The target was a bacterial protein-tyrosine-phosphatase with this sequence: MHLLFLCSQNKRRSLTAEKLFDGQNGHQARSAGTENNARIKLTPGLVGWADIIFCMEKKHVRRLKEKYSDIIADKTVICLNIPDDYSYMDDDLCELFESVVPEYL

The starting binder was an antibody Fv: VH: EVQLVQSGAEVKKPGASVKVSCKASGYIFTYYRIHWVRQAPGQGLEWIGGILPLLGSTIYRRKFQGRVTMTADTSTSTVYMELSSLRSEDTAVYYCARLAKTGGHYWGQGTLVTVSS VL: DVQVTQSPSSLSASVGDRVTITCRSSQSVIELDGINSLSWYLHKPGKAPQLLIYEASNRASGVPDRFSGSGSGTDFTLTISSLQPEDFATYYCMQLKRKPYTFGQGTKVEIK

Folding the sequences together gives this model.
Amino acid sequence: MHLLFLCSQNKRRSLTAEKLFDGQNGHQARSAGTENNARIKLTPGLVGWADIIFCMEKKHVRRLKEKYSDIIADKTVICLNIPDDYSYMDDDLCELFESVVPEYL
Amino acid sequence: EVQLVQSGAEVKKPGASVKVSCKASGYIFTYYRIHWVRQAPGQGLEWIGGILPLLGSTIYRRKFQGRVTMTADTSTSTVYMELSSLRSEDTAVYYCARLAKTGGHYWGQGTLVTVSS
Amino acid sequence: DVQVTQSPSSLSASVGDRVTITCRSSQSVIELDGINSLSWYLHKPGKAPQLLIYEASNRASGVPDRFSGSGSGTDFTLTISSLQPEDFATYYCMQLKRKPYTFGQGTKVEIK
Repeated sequence: MHLLFLCSQNKRRSLTAEKLFDGQNGHQARSAGTENNARIKLTPGLVGWADIIFCMEKKHVRRLKEKYSDIIADKTVICLNIPDDYSYMDDDLCELFESVVPEYL
Repeated sequence: EVQLVQSGAEVKKPGASVKVSCKASGYIFTYYRIHWVRQAPGQGLEWIGGILPLLGSTIYRRKFQGRVTMTADTSTSTVYMELSSLRSEDTAVYYCARLAKTGGHYWGQGTLVTVSS
Repeated sequence: DVQVTQSPSSLSASVGDRVTITCRSSQSVIELDGINSLSWYLHKPGKAPQLLIYEASNRASGVPDRFSGSGSGTDFTLTISSLQPEDFATYYCMQLKRKPYTFGQGTKVEIK
């Protein structure tokens, strides 16, 4: 499956998830940020590419629905509710992702 | 607001066990490791271990391995730390804490455990 | 395990003095994203530890700007630019890069 992970800046949470899941069990993972100054800014192409979209917070779900409602109408959108309290590749963050994300795959 | 509220002071004899509780509120309990830190009189701060409630995964400092058990009750958002085979040097104030690599650090009020004959 | 060593163990100072406390870790505390996972705490008897500095140099919310942190990798410094009466306390650095998390031995700052 094609997995897209979203947070605000794409520096910590969503980038960690991309690294953990890309190339695992036949999945491809990408990540982006919802904010203009993000590392990789979310695009219509990335949204269209995804089978499942994982948002870290409800504000990311809201931003996604505001801009891309037509594209995501038939896609699975999941809110993980993971706050911006973790460093990139933090071991607790990795444990959370590896526990929660597979439940949707 | 994030709050961590601990159980009250304990007096124990050597060889006994003590179980300290830490009730969390104001956040998603299962997503954050709760750490335990103690300070014996005249000593510095010492990390004991931590539990991530989502799967109950624990990490203990080697010095406490075999004497400490941490558990979580997700229905009450409460973490427990049990320390067994108590000795006088286990007399300390025990803190639970939610620690982040960023600025979100929250501490319980502390629980005095006194081990005396 | 990452050992963390503070210097000095104690110091005497007067109100208005500039105070410097150093912290050395046995291994780098730099995360993969370049951030230093090192924090500074103030601790007074009967109170929980109070976060002063996170990520080596960021002041926690509500902390006066006389407190500053600097350094990277293994060597870190907490500076109090002008010591105030409420600053007489014990100070700890703590590394949070890898478990077990470890504290320095503490630095007691006493009134001269």

Both the structures and the changes in binding were computed predictions, with nothing measured in the lab.

The first variant combined H:L52K and L:K99H (H: and L: mark the binder's heavy and light chains, target residues have no prefix, and each chain is numbered sequentially). H:L52 had rested against E95, and L:K99 had formed salt bridges with D91 and D92. The variant ranked lower than the start, which remained the running best. H:K52 paired with E95 and hydrogen-bonded to the D92 backbone, but H:Y31 left N81 and L:H99 made no lasting contact. The new charge pair probably did not repay those lost.

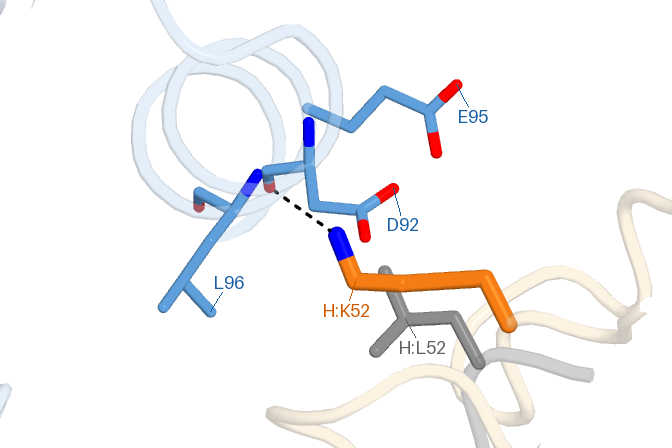
H:L52K is shown with the old side chain in gray, the new one in orange, and target residues D92, E95 and L96 in blue. Dashes in these pictures mark polar contacts in a single prediction; the discussion ignores those that don't recur across predictions.

H:A100V and H:K101S changed neighbors in CDR-H3, where the alanine had grazed D85 and the lysine had formed a salt bridge with D90. The pair was computed to be favorable and became part of the running best. H:V100 sat against D85, and H:S101 hydrogen-bonded to the side chain and backbone of S87. A closer fit to this target loop apparently outweighed the loss of salt bridges, both to D90 and between H:R98 and D85.

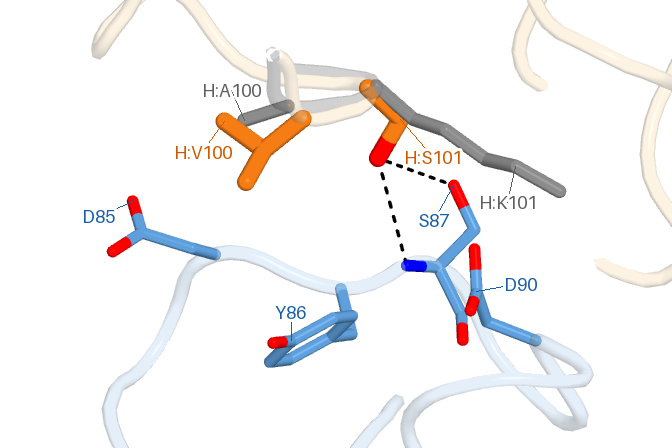
H:K101S and H:A100V are shown with target residues D85, Y86, S87 and D90.

Next, H:L55F replaced a CDR-H2 leucine lying against S99, and H:S101G removed the serine bonded to S87. This variant ranked lower. The phenylalanine still met S99, but the glycine held nothing, and nearby H:V100 and H:T102 lost interactions with D85. Glycine's flexibility may have loosened CDR-H3.

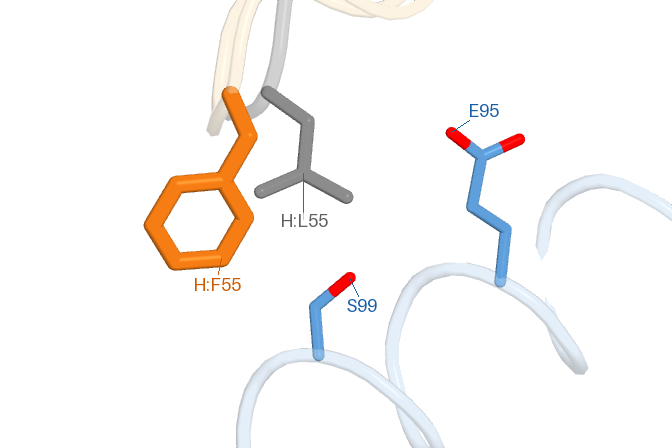
H:L55F appears beside the target's E95 and S99.

H:L55F was also tried with H:V100I and L:L32V, at positions that had touched S99, D85, and Y88 and M89, respectively. The combination was computed to be unfavorable. H:F55 and H:I100 kept their partners, while the shorter L:V32 reached only Y88. Hydrogen bonds from H:S101 to the S87 backbone and from H:T102 to D85 disappeared. In both phenylalanine variants H:L54 came off L96, suggesting that the ring disturbed its neighbor.

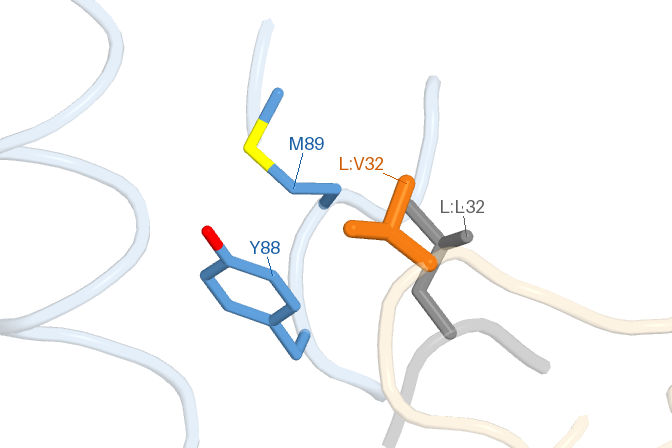
L:L32V is shown with target residues Y88 and M89.

The following variant paired H:Y31L with H:L55K. The CDR-H1 tyrosine had hydrogen-bonded to the L80 backbone and lain against N81, I82, L96 and V100, while the leucine had touched S99. It ranked higher, and both changes were carried forward. H:L31 retained only a backbone hydrogen bond to Y86, whereas H:K55 kept S99 and added a salt bridge to E103. That charge pair may have offset the lost tyrosine contacts, though neither change was tested alone.

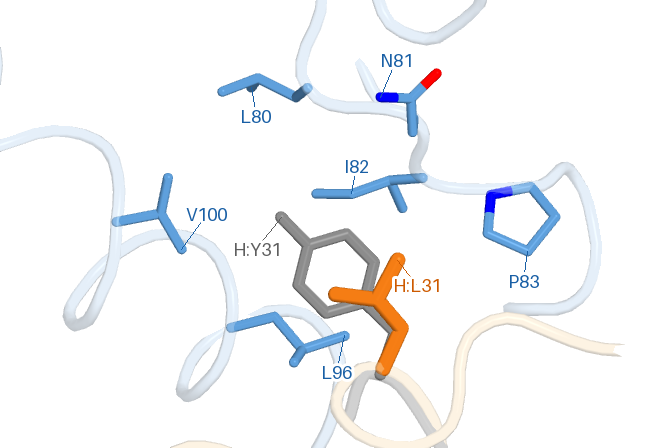
H:Y31L appears among the target's L80, N81, I82, P83, L96 and V100.

H:L31I, H:Y32N and H:K55Q came together. H:L31 had bonded to Y86 through its backbone, H:Y32 had covered P83 and hydrogen-bonded to D85, and H:K55 had reached S99 and E103. The result ranked far lower. H:I31 added contacts with P83 and L96, and H:N32 bonded to D85 and Y86, but H:Q55 kept only S99. Losing the aromatic ring, the positive charge or both probably cost more than these gains supplied.

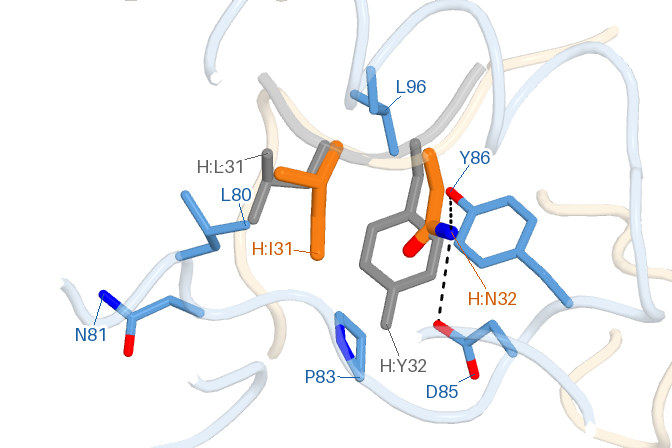
H:L31I and H:Y32N are shown with target residues L80, N81, P83, D85, Y86 and L96.

The reversion H:L31Y was combined with H:T102N and L:L96Y. Beforehand, H:L31 had offered only its backbone bond, H:T102 had touched D85 and bonded to its backbone, and L:L96 had lacked a stable target partner. Computed to be favorable, this variant became the running best. H:Y31 again bonded to L80 and lay across N81, I82, P83 and L96. H:N102 fitted against R12, D85 and Y86 and bonded to the D84 and D85 backbones, while H:S101 gained bonds to S87 and D90. Either heavy-chain change could explain the gain. L:Y96 did not engage the target, though an indirect effect remained possible.

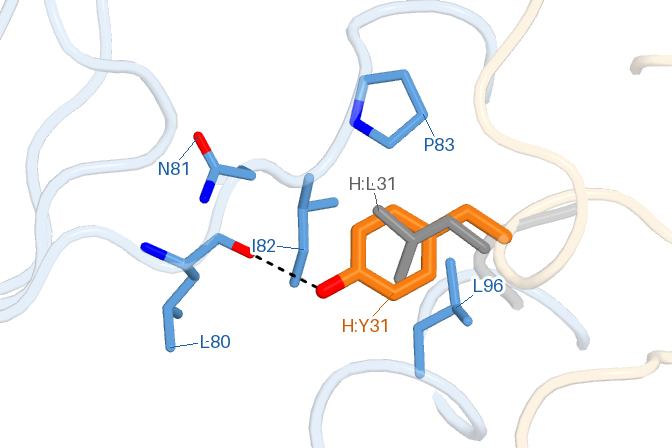
H:L31Y appears with the target's L80, N81, I82, P83 and L96.

H:L54D and L:L32W replaced two leucines, the first against L96 and the second against Y88 and M89. They were computed to be strongly unfavorable. H:D54 traded its nonpolar contact for a hydrogen bond to S99. L:W32 reached K11 and L15 but gave up M89, and adjacent L:D33 lost its bond to the Y88 backbone. A charge beside L96 and extra bulk in CDR-L1 were both plausible causes.

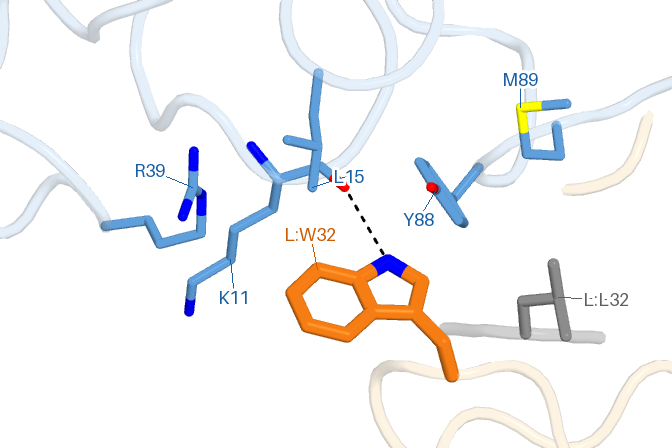
L:L32W is shown with target residues K11, L15, R39, Y88 and M89.

Another variant carried H:L52F, H:K55V and L:L32D. H:L52 had contacted E95 and L96, H:K55 had met S99, and L:L32 had lain against Y88 and M89. It ranked below the running best. The phenylalanine kept the same partners, but the valine only brushed E95 and S99, and the aspartate lost M89. Contacts with P83 and between H:L54 and L96 also went, so thinner nonpolar packing was a likely cause.

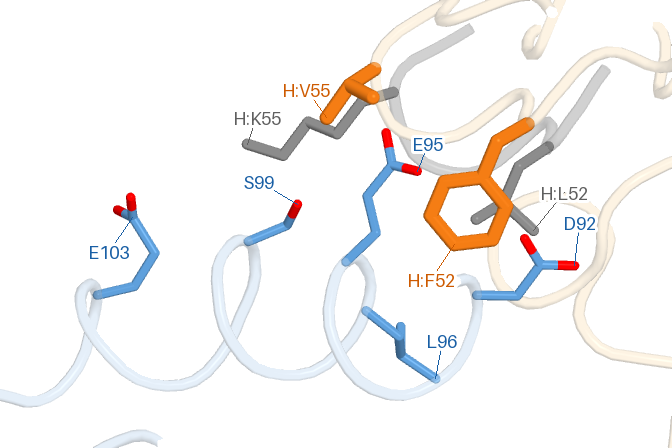
H:L52F and H:K55V appear with the target's D92, E95, L96, S99 and E103.

H:L52I and H:N102D altered the leucine against E95 and L96 and the asparagine bonded to the D84 and D85 backbones. This pair ranked much lower. The isoleucine contacted D92 and E95, leaving L96. H:D102 gained a salt bridge with R12 but lost the backbone bonds and put its negative charge near D85. Aspartate lacks the amide's hydrogen-bond donor, which probably made it a poor match for this acidic loop.

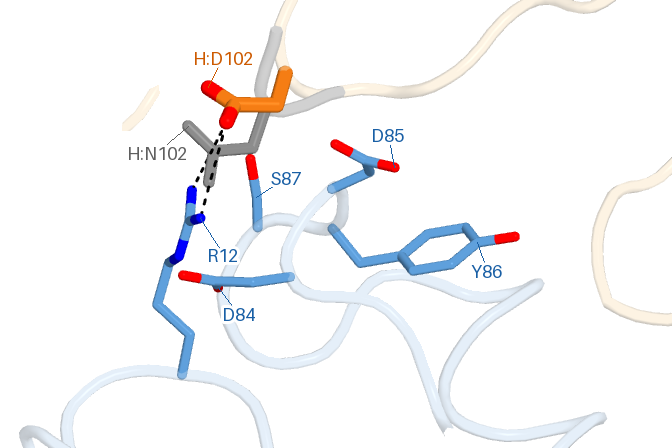
H:N102D is shown with target residues R12, D84, D85, Y86 and S87.

H:K55V was then paired with L:Y96G. The lysine had touched S99, while the tyrosine had made no persistent target contact. The outcome was computed to be unfavorable. H:V55 again only skimmed the helix, H:S101 lost its bond to D90, and H:N102 lost its backbone bond with D85. The tyrosine may have supported CDR-H3, although the valine could also have contributed.

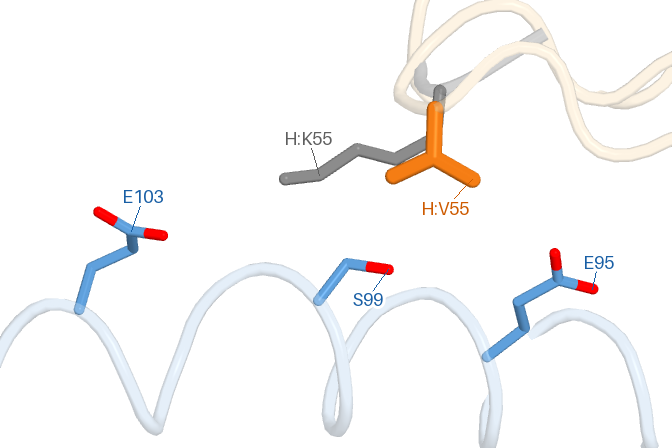
H:K55V appears beside the target's E95, S99 and E103.

H:S101K, L:I35S and L:K99R replaced a serine bonded to S87 and D90, an isoleucine at the fringe of R12 and S87, and a lysine paired with D92. Together they ranked far lower. The light-chain contacts at those positions were essentially preserved, but H:K101 made only glancing contact with D85, S87 and D90. Loss of the serine's hydrogen bonds seemed the likeliest explanation.

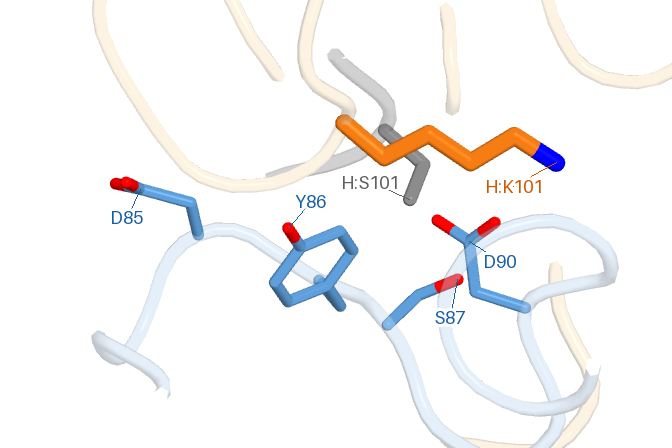
H:S101K is shown with target residues D85, Y86, S87 and D90.

With H:S57R and L:K99H, the affected contacts were the serine's hydrogen bond to E95 and the lysine's salt bridge to D92. The changes were computed to be very unfavorable. H:R57 leaned on E95 without forming a salt bridge, and L:H99 scarcely reached D92. Histidine is shorter than lysine and mostly neutral, which could explain why neither variant containing it here kept the charge pair.

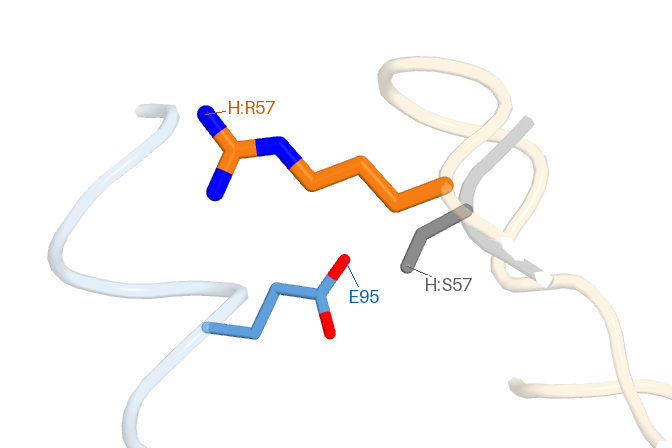
H:S57R appears beside the target's E95.

H:L52D and H:V100K put charges in place of the leucine against E95 and L96 and the valine against D85. The variant ranked far below the running best. Its placement on the target was too uncertain for new contacts to be read. Repulsion between H:D52 and E95 was chemically plausible but remained a guess.

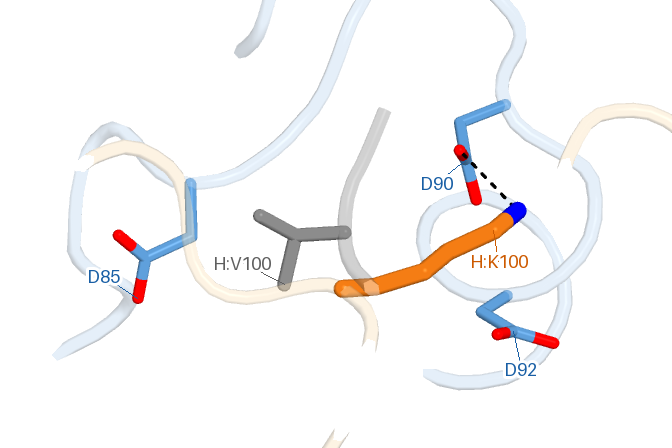
H:V100K is shown with target residues D85, D90 and D92.

H:V100Y, H:N102S and L:D33L followed. The valine had touched D85, the asparagine had spanned R12 and D84 through Y86, and the aspartate had paired with R12 and bonded to the Y88 backbone. This set was computed to be highly unfavorable. H:Y100 stayed on D85, H:S102 engaged D85 alone, and L:L33 merely rested against Y88. Giving up polar links to R12 and the loop backbone probably accounted for much of the drop.

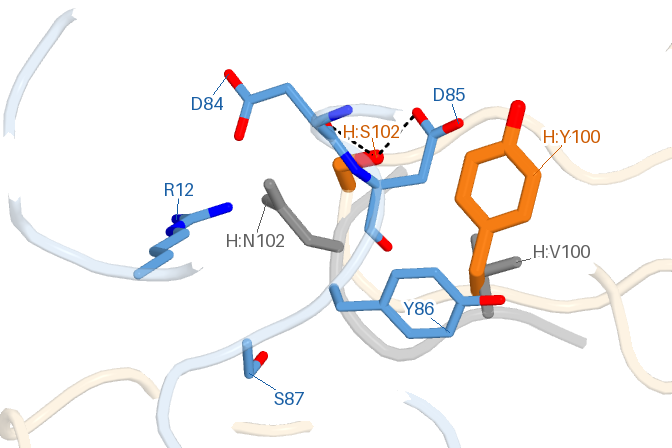
H:N102S and H:V100Y appear with the target's R12, D84, D85, Y86 and S87.

H:N102G removed the same asparagine from R12 and the acidic loop, while H:H105K replaced a histidine with no regular target partner. The design ranked much lower. Neither new residue held the target, and H:S101 lost a backbone bond to S87. A salt bridge gained between L:E55 and R12 apparently could not replace the asparagine's network.

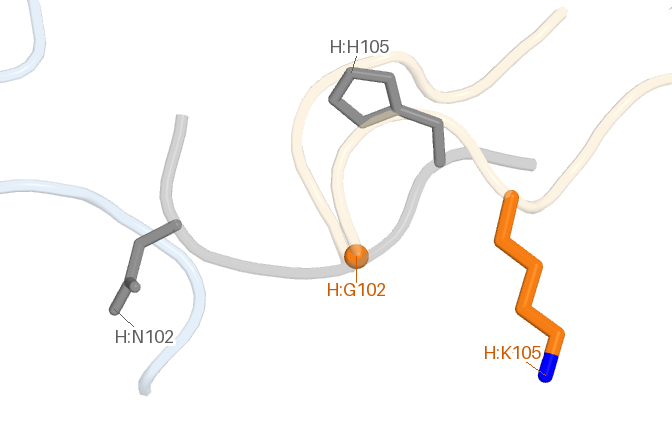
H:N102G and H:H105K are shown with the old binder overlaid on the new pose and no target residue near enough to draw.

H:S101K and H:N102G were combined with L:L32E. The serine had bonded to S87 and D90, the asparagine had bonded to D84 and D85, and the leucine had covered Y88 and M89. The computed effect was strongly unfavorable. H:K101 touched S87 and D90 without hydrogen bonds, H:G102 was disengaged, and L:E32 lost M89. L:D33 also lost its bond to Y88, suggesting that both chains fitted this loop less well.

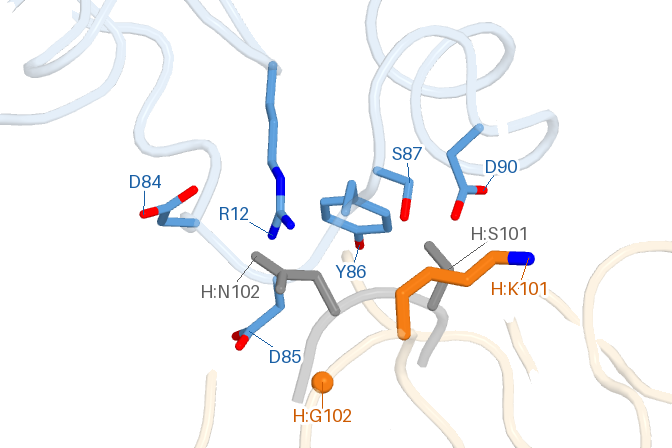
H:S101K and H:N102G appear with the target's R12, D84, D85, Y86, S87 and D90.

H:S57L and L:I35Q exchanged the serine bonded to E95 and the isoleucine that grazed R12 and S87. The variant ranked lower. L:Q35 gained a hydrogen bond to R12, whereas H:L57 could only lie against E95, and H:Y31 lost P83. Taking a polar partner from the carboxylate may have outweighed the new bond.

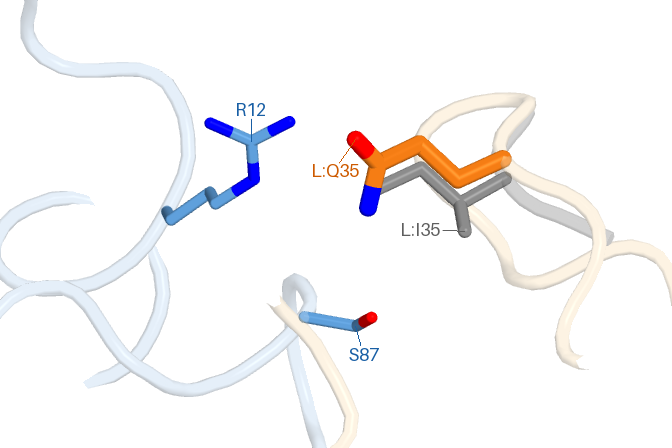
L:I35Q is shown with target residues R12 and S87.

The best design overall carried H:L55K, H:A100V, H:K101S, H:T102N and L:L96Y, with H:Y31 restored. It ranked far higher than the start, and its interface was predicted with confidence. Its sequence was: VH: EVQLVQSGAEVKKPGASVKVSCKASGYIFTYYRIHWVRQAPGQGLEWIGGILPLKGSTIYRRKFQGRVTMTADTSTSTVYMELSSLRSEDTAVYYCARLVSNGGHYWGQGTLVTVSS VL: DVQVTQSPSSLSASVGDRVTITCRSSQSVIELDGINSLSWYLHKPGKAPQLLIYEASNRASGVPDRFSGSGSGTDFTLTISSLQPEDFATYYCMQYKRKPYTFGQGTKVEIK

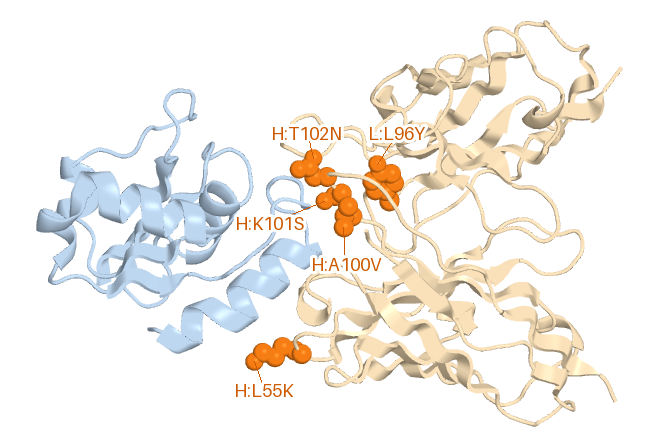
The whole final complex is shown with the target in pale blue, the binder in pale orange, and side chains that differ from the start as orange spheres.

The predictions favored compact, neutral residues against the target's acidic loop from D84 to D90: valine at H:100 for packing, and serine at H:101 and asparagine at H:102 for hydrogen bonds, often to the backbone. Tyrosines at H:31 and H:32 covered the stretch from L80 to D85, although leucine at H:31 was tolerated alongside H:L55K. Leucines suited the nonpolar patches, with H:L52 and H:L54 on L96 and L:L32 on Y88 and M89.

Charge was favored where it had a partner, as with H:R33 at D92 and E95, L:K99 at D92, and L:D33 at R12, while H:S57 offered E95 a small hydrogen-bond donor. Lysine was preferred at H:55, though its bridge to E103 did not persist in the final model.

Because changes always came in groups, these single-position preferences remained inferences. The predictions argued against acids at H:52, H:54, H:102 or L:32, glycine at H:101 or H:102, lysine at H:101, bulky residues at H:57, and histidine at L:99.